Antibody changes against a CooT family nickel-binding protein

The target is a CooT family nickel-binding protein from Thermoplasmata: MCEFTVYVDGHEDSDIVATSVIKTVVKPDCIVLMNTAGKVVKVPNARITKVDTIMTELILETCEA

The starting antibody Fv, numbered sequentially along each chain, is: VH: EVKLVESGGGLVKPGGSLKLSCAASGFTFSSSWMSWVRQSPEKRLEWVAEVTSLKSYTYYPDTVTGRFTISRDNAKNILYLEMSSLRSEDTAMYYCTRIYLGNKVLIGMDYWGQGTLVTVSA VL: DILLTQSPASLSASVGETVTITCRASENIALALAWYQQKQGKSPQLLVYNADELLEGVPSRFSGSGSDTQFSLKINTLQPEDFGTYYCQHDFTQPLTFGGGTKLEIK

Modelled complex:
Amino acid sequence: MCEFTVYVDGHEDSDIVATSVIKTVVKPDCIVLMNTAGKVVKVPNARITKVDTIMTELILETCEA
Amino acid sequence: EVKLVESGGGLVKPGGSLKLSCAASGFTFSSSWMSWVRQSPEKRLEWVAEVTSLKSYTYYPDTVTGRFTISRDNAKNILYLEMSSLRSEDTAMYYCTRIYLGNKVLIGMDYWGQGTLVTVSA
Amino acid sequence: DILLTQSPASLSASVGETVTITCRASENIALALAWYQQKQGKSPQLLVYNADELLEGVPSRFSGSGSDTQFSLKINTLQPEDFGTYYCQHDFTQPLTFGGGTKLEIK
Repeated sequence: MCEFTVYVDGHEDSDIVATSVIKTVVKPDCIVLMNTAGKVVKVPNARITKVDTIMTELILETCEA
Repeated sequence: EVKLVESGGGLVKPGGSLKLSCAASGFTFSSSWMSWVRQSPEKRLEWVAEVTSLKSYTYYPDTVTGRFTISRDNAKNILYLEMSSLRSEDTAMYYCTRIYLGNKVLIGMDYWGQGTLVTVSA
Repeated sequence: DILLTQSPASLSASVGETVTITCRASENIALALAWYQQKQGKSPQLLVYNADELLEGVPSRFSGSGSDTQFSLKINTLQPEDFGTYYCQHDFTQPLTFGGGTKLEIK
């Protein structure tokens, strides 16, 4: 079982947007994250730049126009 | 301070058309997802349109799909709702809403304008 | 479409009392439930998102709870400014829908 820590636009503790994430859905307008408790977090205008299964980390970057 | 000011409401006959505007200030409009929510005379709330930032994807419930069009002008900080084929059940106060982005995460509709009244009556 | 059923439809209470209002979803919406307050003659205002998260600036006497299909908003020690109508709303799937409202009146 992999429970991911998710970062947005950086890799510092202050960049964490969700922890214990077990489900990630990539949509055209956002990335949807769901944790072990069923809490849903939506990160708009973002893409996945790194999936690290060893460290159980997911790195997102927001898109700019 | 955040401001959303709706305009363009009025009395219209069934089958008619109307275009609502929402002037936005006090925040970065182009980065915000925006929506329209209406409130009937019976005080029921219904979400009727949403537009995302950046690529401006649009979403509608079945009750208005094909009749309503949401759009935005990021240069003028104006949100629009074009309504056609209006029916008596479209009578409502129409609110412009901002979807709050807290720490890069969508939160909810934290700011609503004062509303503009649309009355559809023969 | 996901139906949100609020109860009670109205209730009377005195300043200083503690009240609880409920919202039932017709399908499992996990924690994707928000609460809004609408005072007489005003626009709705967001209080709670993700079932139990208070928006910054909302007094701590408000608390949300619940998951899946059953949700509650609790208001401890009612203040005069708390009277109005409360709506639940989900954003689990489209269309986004609101509950029918609970009118909280001063007794």

All structures and effects on binding here are a prediction model's estimates, not measured results.

Would heavy W33Y + light A30Q be worth keeping? Yes, predicted binding improves, and this mutant becomes the parent sequence. In CDR-H1, tryptophan only rests against target D29, C30 and P44. Tyrosine gives up C30 but hydrogen-bonds to both the side chain and backbone of D29, so its hydroxyl seems suited to this acidic loop. Light Q30 reaches beyond target G38 to M34, while light N50 loses a hydrogen bond to target V40. Either change could account for the gain.

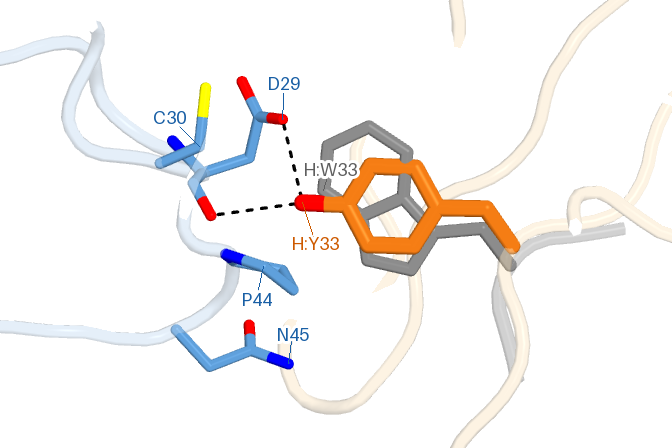
Heavy W33Y is shown with the old side chain gray, the new one orange, and target D29, C30, P44 and N45 blue. Each close-up shows one of several predicted models, with close polar atoms joined by dashes; only those that persist from model to model count as bonds in the text.

What is the predicted effect of heavy Y33K + T52N on binding? Decline, and a steep one. In the parent sequence, both positions lie against target D29. The mutant cannot be placed reliably on the target, so its contacts are unknown. Lysine complements aspartate in charge, but presumably cannot replace tyrosine's ring and hydroxyl.

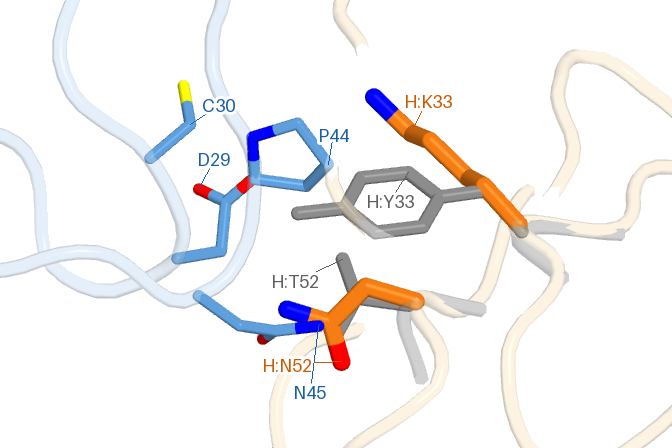
Heavy Y33K + T52N is overlaid on the earlier pose beside target D29, C30, P44 and N45.

Should we expect heavy Y33D + light D91E to improve the binder? No, expect a large decline. No dependable binding arrangement emerges. Aspartate at heavy 33 would remove the ring and bring a like charge toward target D29, while the longer glutamate might disturb light 91, whose backbone hydrogen-bonds to target K42.

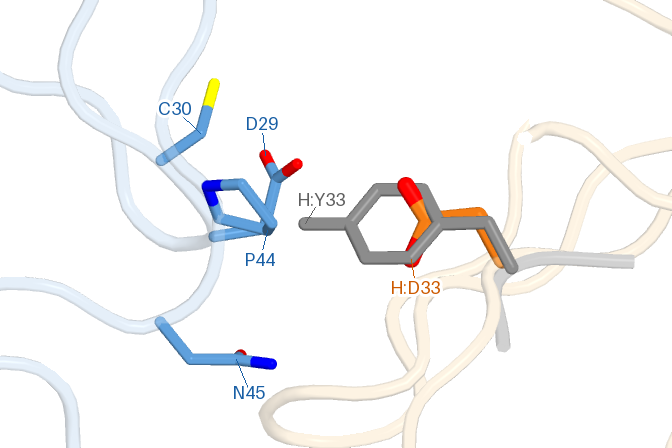
Heavy Y33D is overlaid on the earlier pose beside target D29, C30, P44 and N45.

Does heavy S31K + light L31A bind better or worse than the parent sequence? Better, by prediction, and both changes are kept. At light 31, leucine lies against target G38 and K39; alanine still touches K39 and forms a backbone-to-backbone hydrogen bond with G38. Light N50 regains its bond to the target V40 backbone, and light D52 gains a salt bridge to target K39. The smaller side chain may let the light chain settle closer to this strand. Heavy 31 only grazes the target's tail before and after.

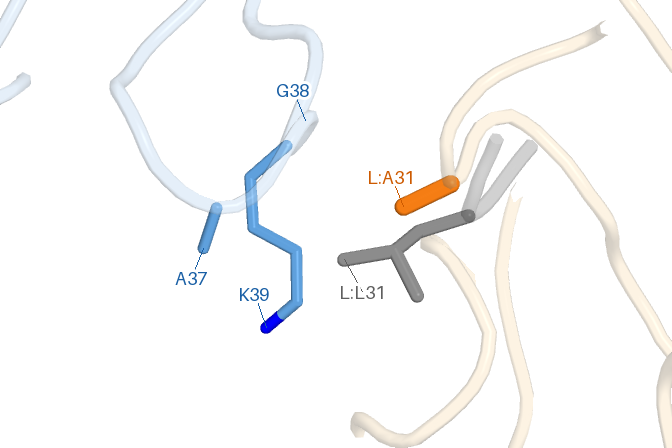
Light L31A is shown with target A37, G38 and K39.

With heavy S53D + light Q30A, does the binder become less sticky? Yes, it is predicted to be much less sticky. Heavy 53 still hydrogen-bonds to target N45, and light 30 keeps target G38 but loses M34. These small differences hardly explain the drop, though heavy 53 may prefer a neutral hydrogen-bonding group.

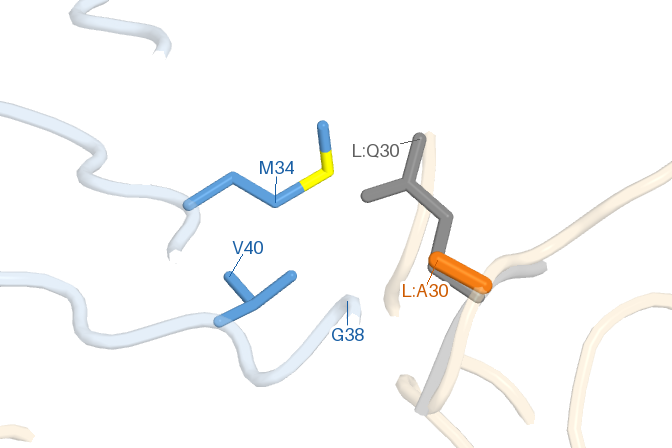
Light Q30A is shown with target M34, G38 and V40.

If heavy L54I + light N50Q were adopted, would it be worth keeping? No, modelled binding declines. Isoleucine keeps leucine's contact with target N45 and adds A65. Glutamine preserves the hydrogen bond to the target V40 backbone but leans on V40 instead of K39. The contacts offer no clear reason for the loss.

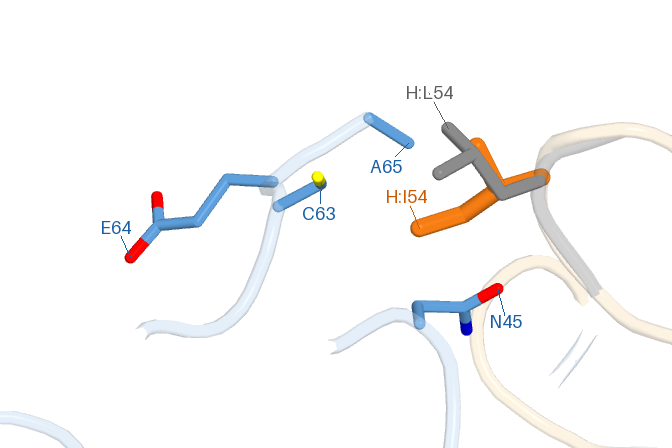
Heavy L54I is shown with target N45, C63, E64 and A65.

Which word describes the computed effect of heavy Y33R + light A32V on binding? Decline. Arginine abandons tyrosine's contacts with target D29 and P44 and hydrogen-bonds to N45. Light 32, which only brushed target V40, now presses on target V32 and K42. The antibody shifts, with heavy T52 and S53 leaving target D29 and N45 for E64. This suggests that tyrosine helps hold the binder in register, although the bulkier valine may also push it aside.

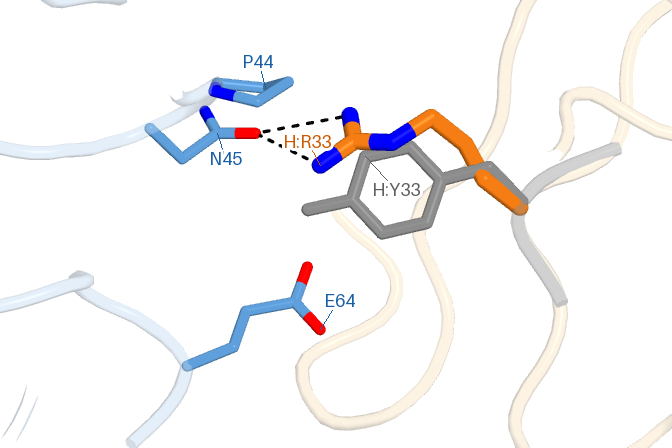
Heavy Y33R is shown with target P44, N45 and E64, with the old binder overlaid on the new pose.

If we introduce heavy Y57R + L101I, should binding improve? No, expect a sharp decline. Arginine retains tyrosine's contacts with target P28 and D29 and adds a salt bridge to D29, while isoleucine, like leucine, touches target P44. However, heavy Y33 loses its packing and side-chain hydrogen bond with target D29. The new charge pair may come at the cost of a better arrangement.

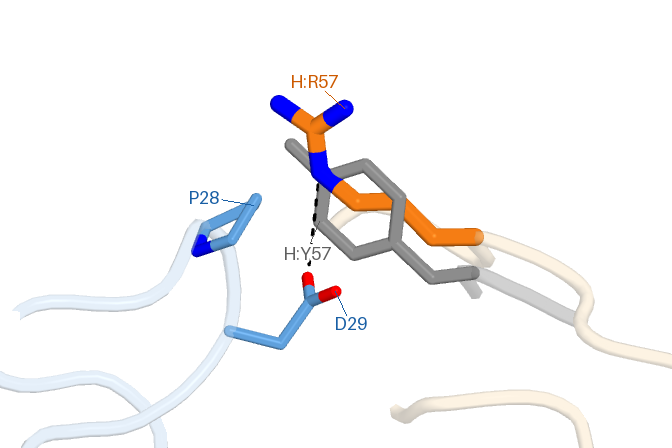
Heavy Y57R is shown with target P28 and D29.

Does heavy G102E + light T93D leave binding better or worse? The prediction is better, so both changes join the parent sequence. Neither position, in CDR-H3 and CDR-L3 respectively, touches the target consistently before or after, and light Q30 loses its contact with target M34. The contacts do not explain the gain; altered loop shape or longer-range electrostatics might.

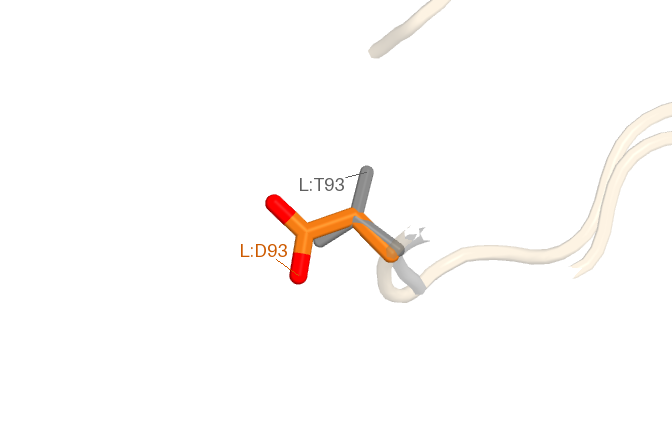
Light T93D is shown with no target residue near enough to draw.

Does heavy Y57H + L101Y + light Q30I + D91L make the binder less sticky? Yes, far less in the model. The original residues touch target P28 and D29, P44, G38 and K42 respectively, whereas the mutant has no trustworthy placement. Leucine cannot keep light D91's salt bridge to target K42, a plausible cost, but no single change can be blamed.

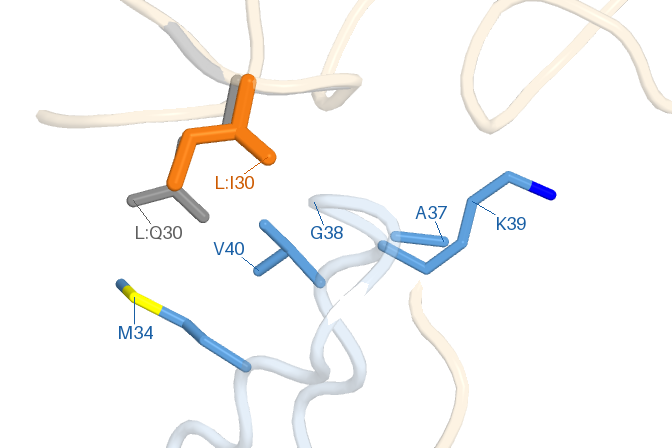
Light Q30I is overlaid on the earlier pose beside target M34, A37, G38, K39 and V40.

Is heavy Y59W + light D52P worth adopting? No, predicted binding falls steeply. Tryptophan still touches target D29 but loses tyrosine's hydrogen bond to it. Proline removes the CDR-L2 salt bridge from light 52 to target K39, and light A31 and N50 also stop packing against that lysine. Losing polar partners on both chains probably contributes.

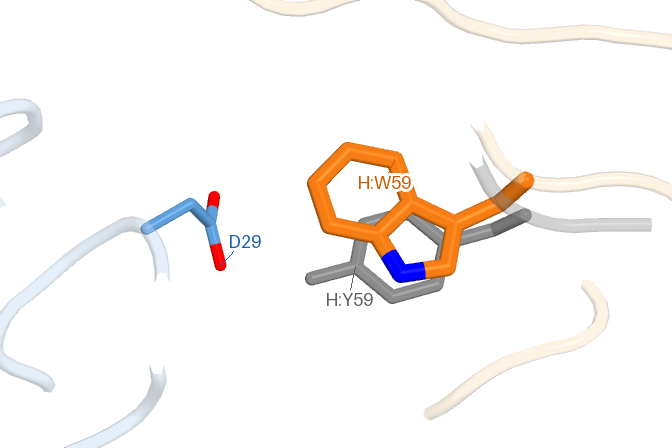
Heavy Y59W is shown with target D29.

What should heavy S56G + light N50Q mean for binding? Decline, predicted to be severe. Heavy 56 makes no lasting target contact either way. Light 50 again trades packing on target K39 for V40, and light A32 loses its contact with V40. Heavy K31 gains a salt bridge to target E64, apparently without compensating. Glycine might loosen CDR-H2, but the contacts leave the cause open.

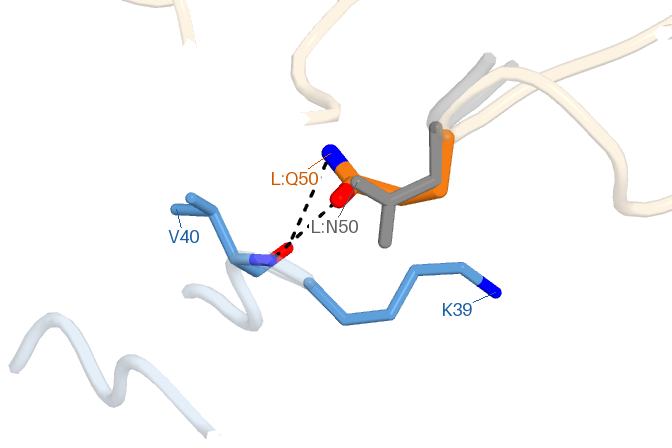
Light N50Q is shown with target K39 and V40.

Should we expect improvement from heavy L54I + L101Q + light N50Q + E53D? Yes, improvement is expected, and all four changes enter the parent sequence. Light Q50 keeps the bond to the target V40 backbone, shifts its packing to V40, and now bonds to target K39 through its own backbone. Light D53 preserves the salt bridge to K39, and light Q30 gains contact with target V40. Heavy I54 keeps target N45 but loses C63, and heavy Q101 only skims target P44. Heavy L54I + light N50Q fared worse earlier, so context seems to matter; perhaps the shorter aspartate helps accommodate the neighbouring glutamine.

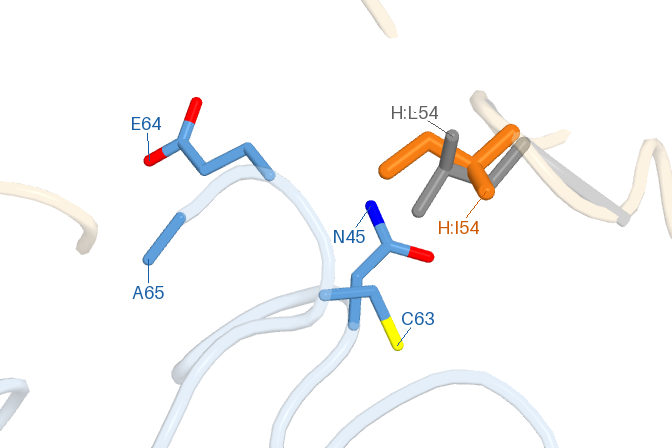
Heavy L54I is shown with target N45, C63, E64 and A65.

Is binding better or worse with heavy Y57V + Y59H? Much worse, as computed. The two tyrosines together cover target P28 and D29, with heavy Y59 hydrogen-bonding to D29. Neither replacement keeps a stable contact, probably because both are too short. New contacts from heavy I54 to target C63 and heavy K55 to the target P28 backbone do not appear to make up the loss.

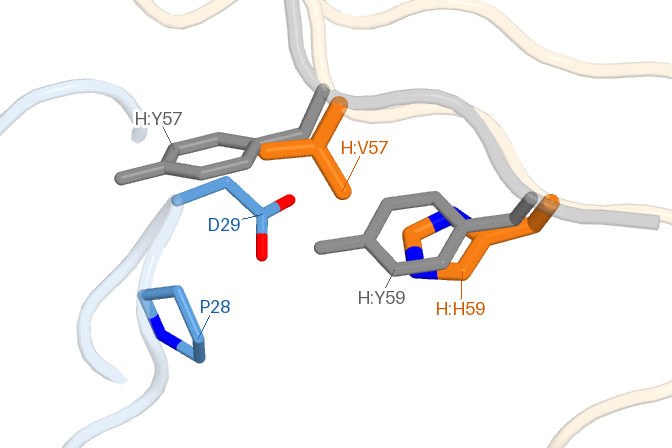
Heavy Y57V + Y59H is shown with target P28 and D29.

Is the binder less sticky with heavy S53A + light D93Y? Yes, its predicted hold is far weaker. Alanine lacks serine's hydroxyl and loses the hydrogen bond to target N45. Light 93 still has no steady contact, though light F92 now touches target V40. The missing bond is a plausible cause, but removing the charge at light 93 could also matter.

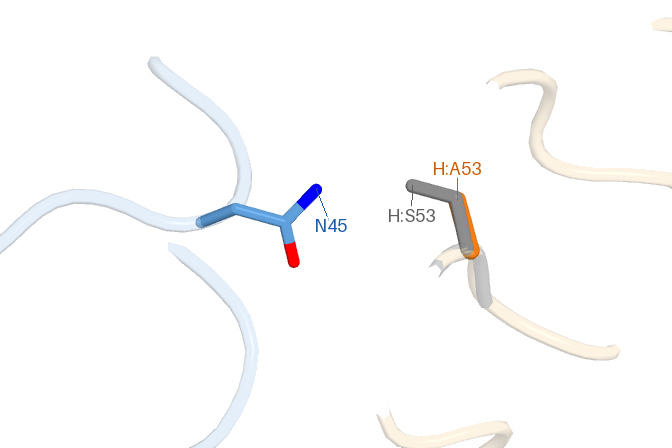
Heavy S53A is shown with target N45.

Would heavy S53K + Y57F + L106I + light D52G be worth keeping? No, modelled binding drops greatly. The mutant's position on the target is uncertain. In the parent sequence, heavy S53 bonds to target N45, heavy Y57 covers target P28 and D29, and light D52 pairs with target K39. Heavy L106 lies against target K42 and P44 and bonds backbone to backbone with K42, which a beta-branched isoleucine might strain. Any of these changes could contribute.

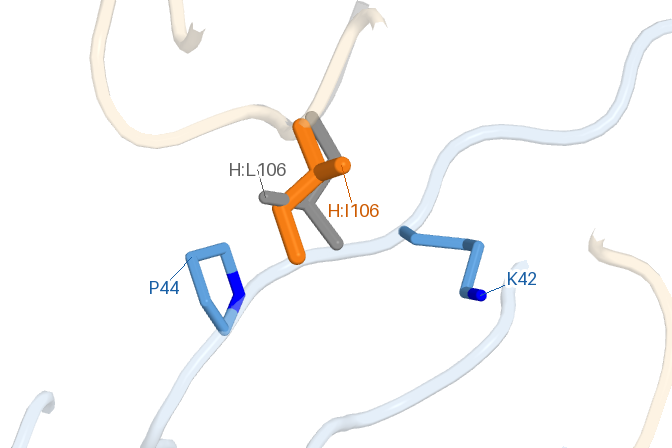
Heavy L106I is overlaid on the earlier pose beside target K42 and P44.

The best design carries heavy S31K + W33Y + L54I + L101Q + G102E and light A30Q + L31A + N50Q + E53D + T93D. It is predicted to bind far better than the start, with a confidently modelled interface: VH: EVKLVESGGGLVKPGGSLKLSCAASGFTFSKSYMSWVRQSPEKRLEWVAEVTSIKSYTYYPDTVTGRFTISRDNAKNILYLEMSSLRSEDTAMYYCTRIYQENKVLIGMDYWGQGTLVTVSA VL: DILLTQSPASLSASVGETVTITCRASENIQAALAWYQQKQGKSPQLLVYQADDLLEGVPSRFSGSGSDTQFSLKINTLQPEDFGTYYCQHDFDQPLTFGGGTKLEIK

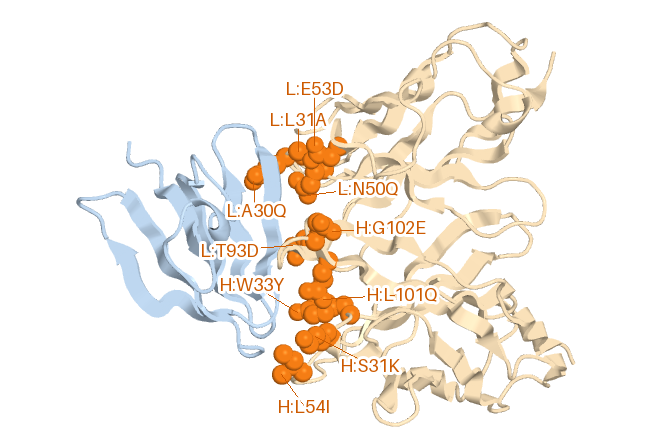
The final complex shows the target pale blue, the binder pale orange, and side chains that differ from the start as orange spheres.

On the heavy chain, the predictions favor tyrosines at 33, 57 and 59 around target D29, supplying rings for packing and, at 33 and 59, hydrogen bonds. They also favor a small, neutral serine at heavy 53 facing target N45. In CDR-H3, heavy K104 pairs with target D9, while hydrophobic heavy V105 and L106 cover target V17, V41, K42 and P44, although heavy 104 and 105 are never varied.

On the light chain, the predictions favor a small residue at 31 and hydrogen bonds from 31 and 50 to the backbone of the target strand spanning G38 to V40. Acidic residues at light 52 and 53 meet target K39, and another at light 91 meets target K42. The mutants argue against charged residues at heavy 33, 53 or 57, shortening the CDR-H2 tyrosines, and removing the acids that face the target's lysines. Because every mutant combines changes, each single-position preference remains an inference.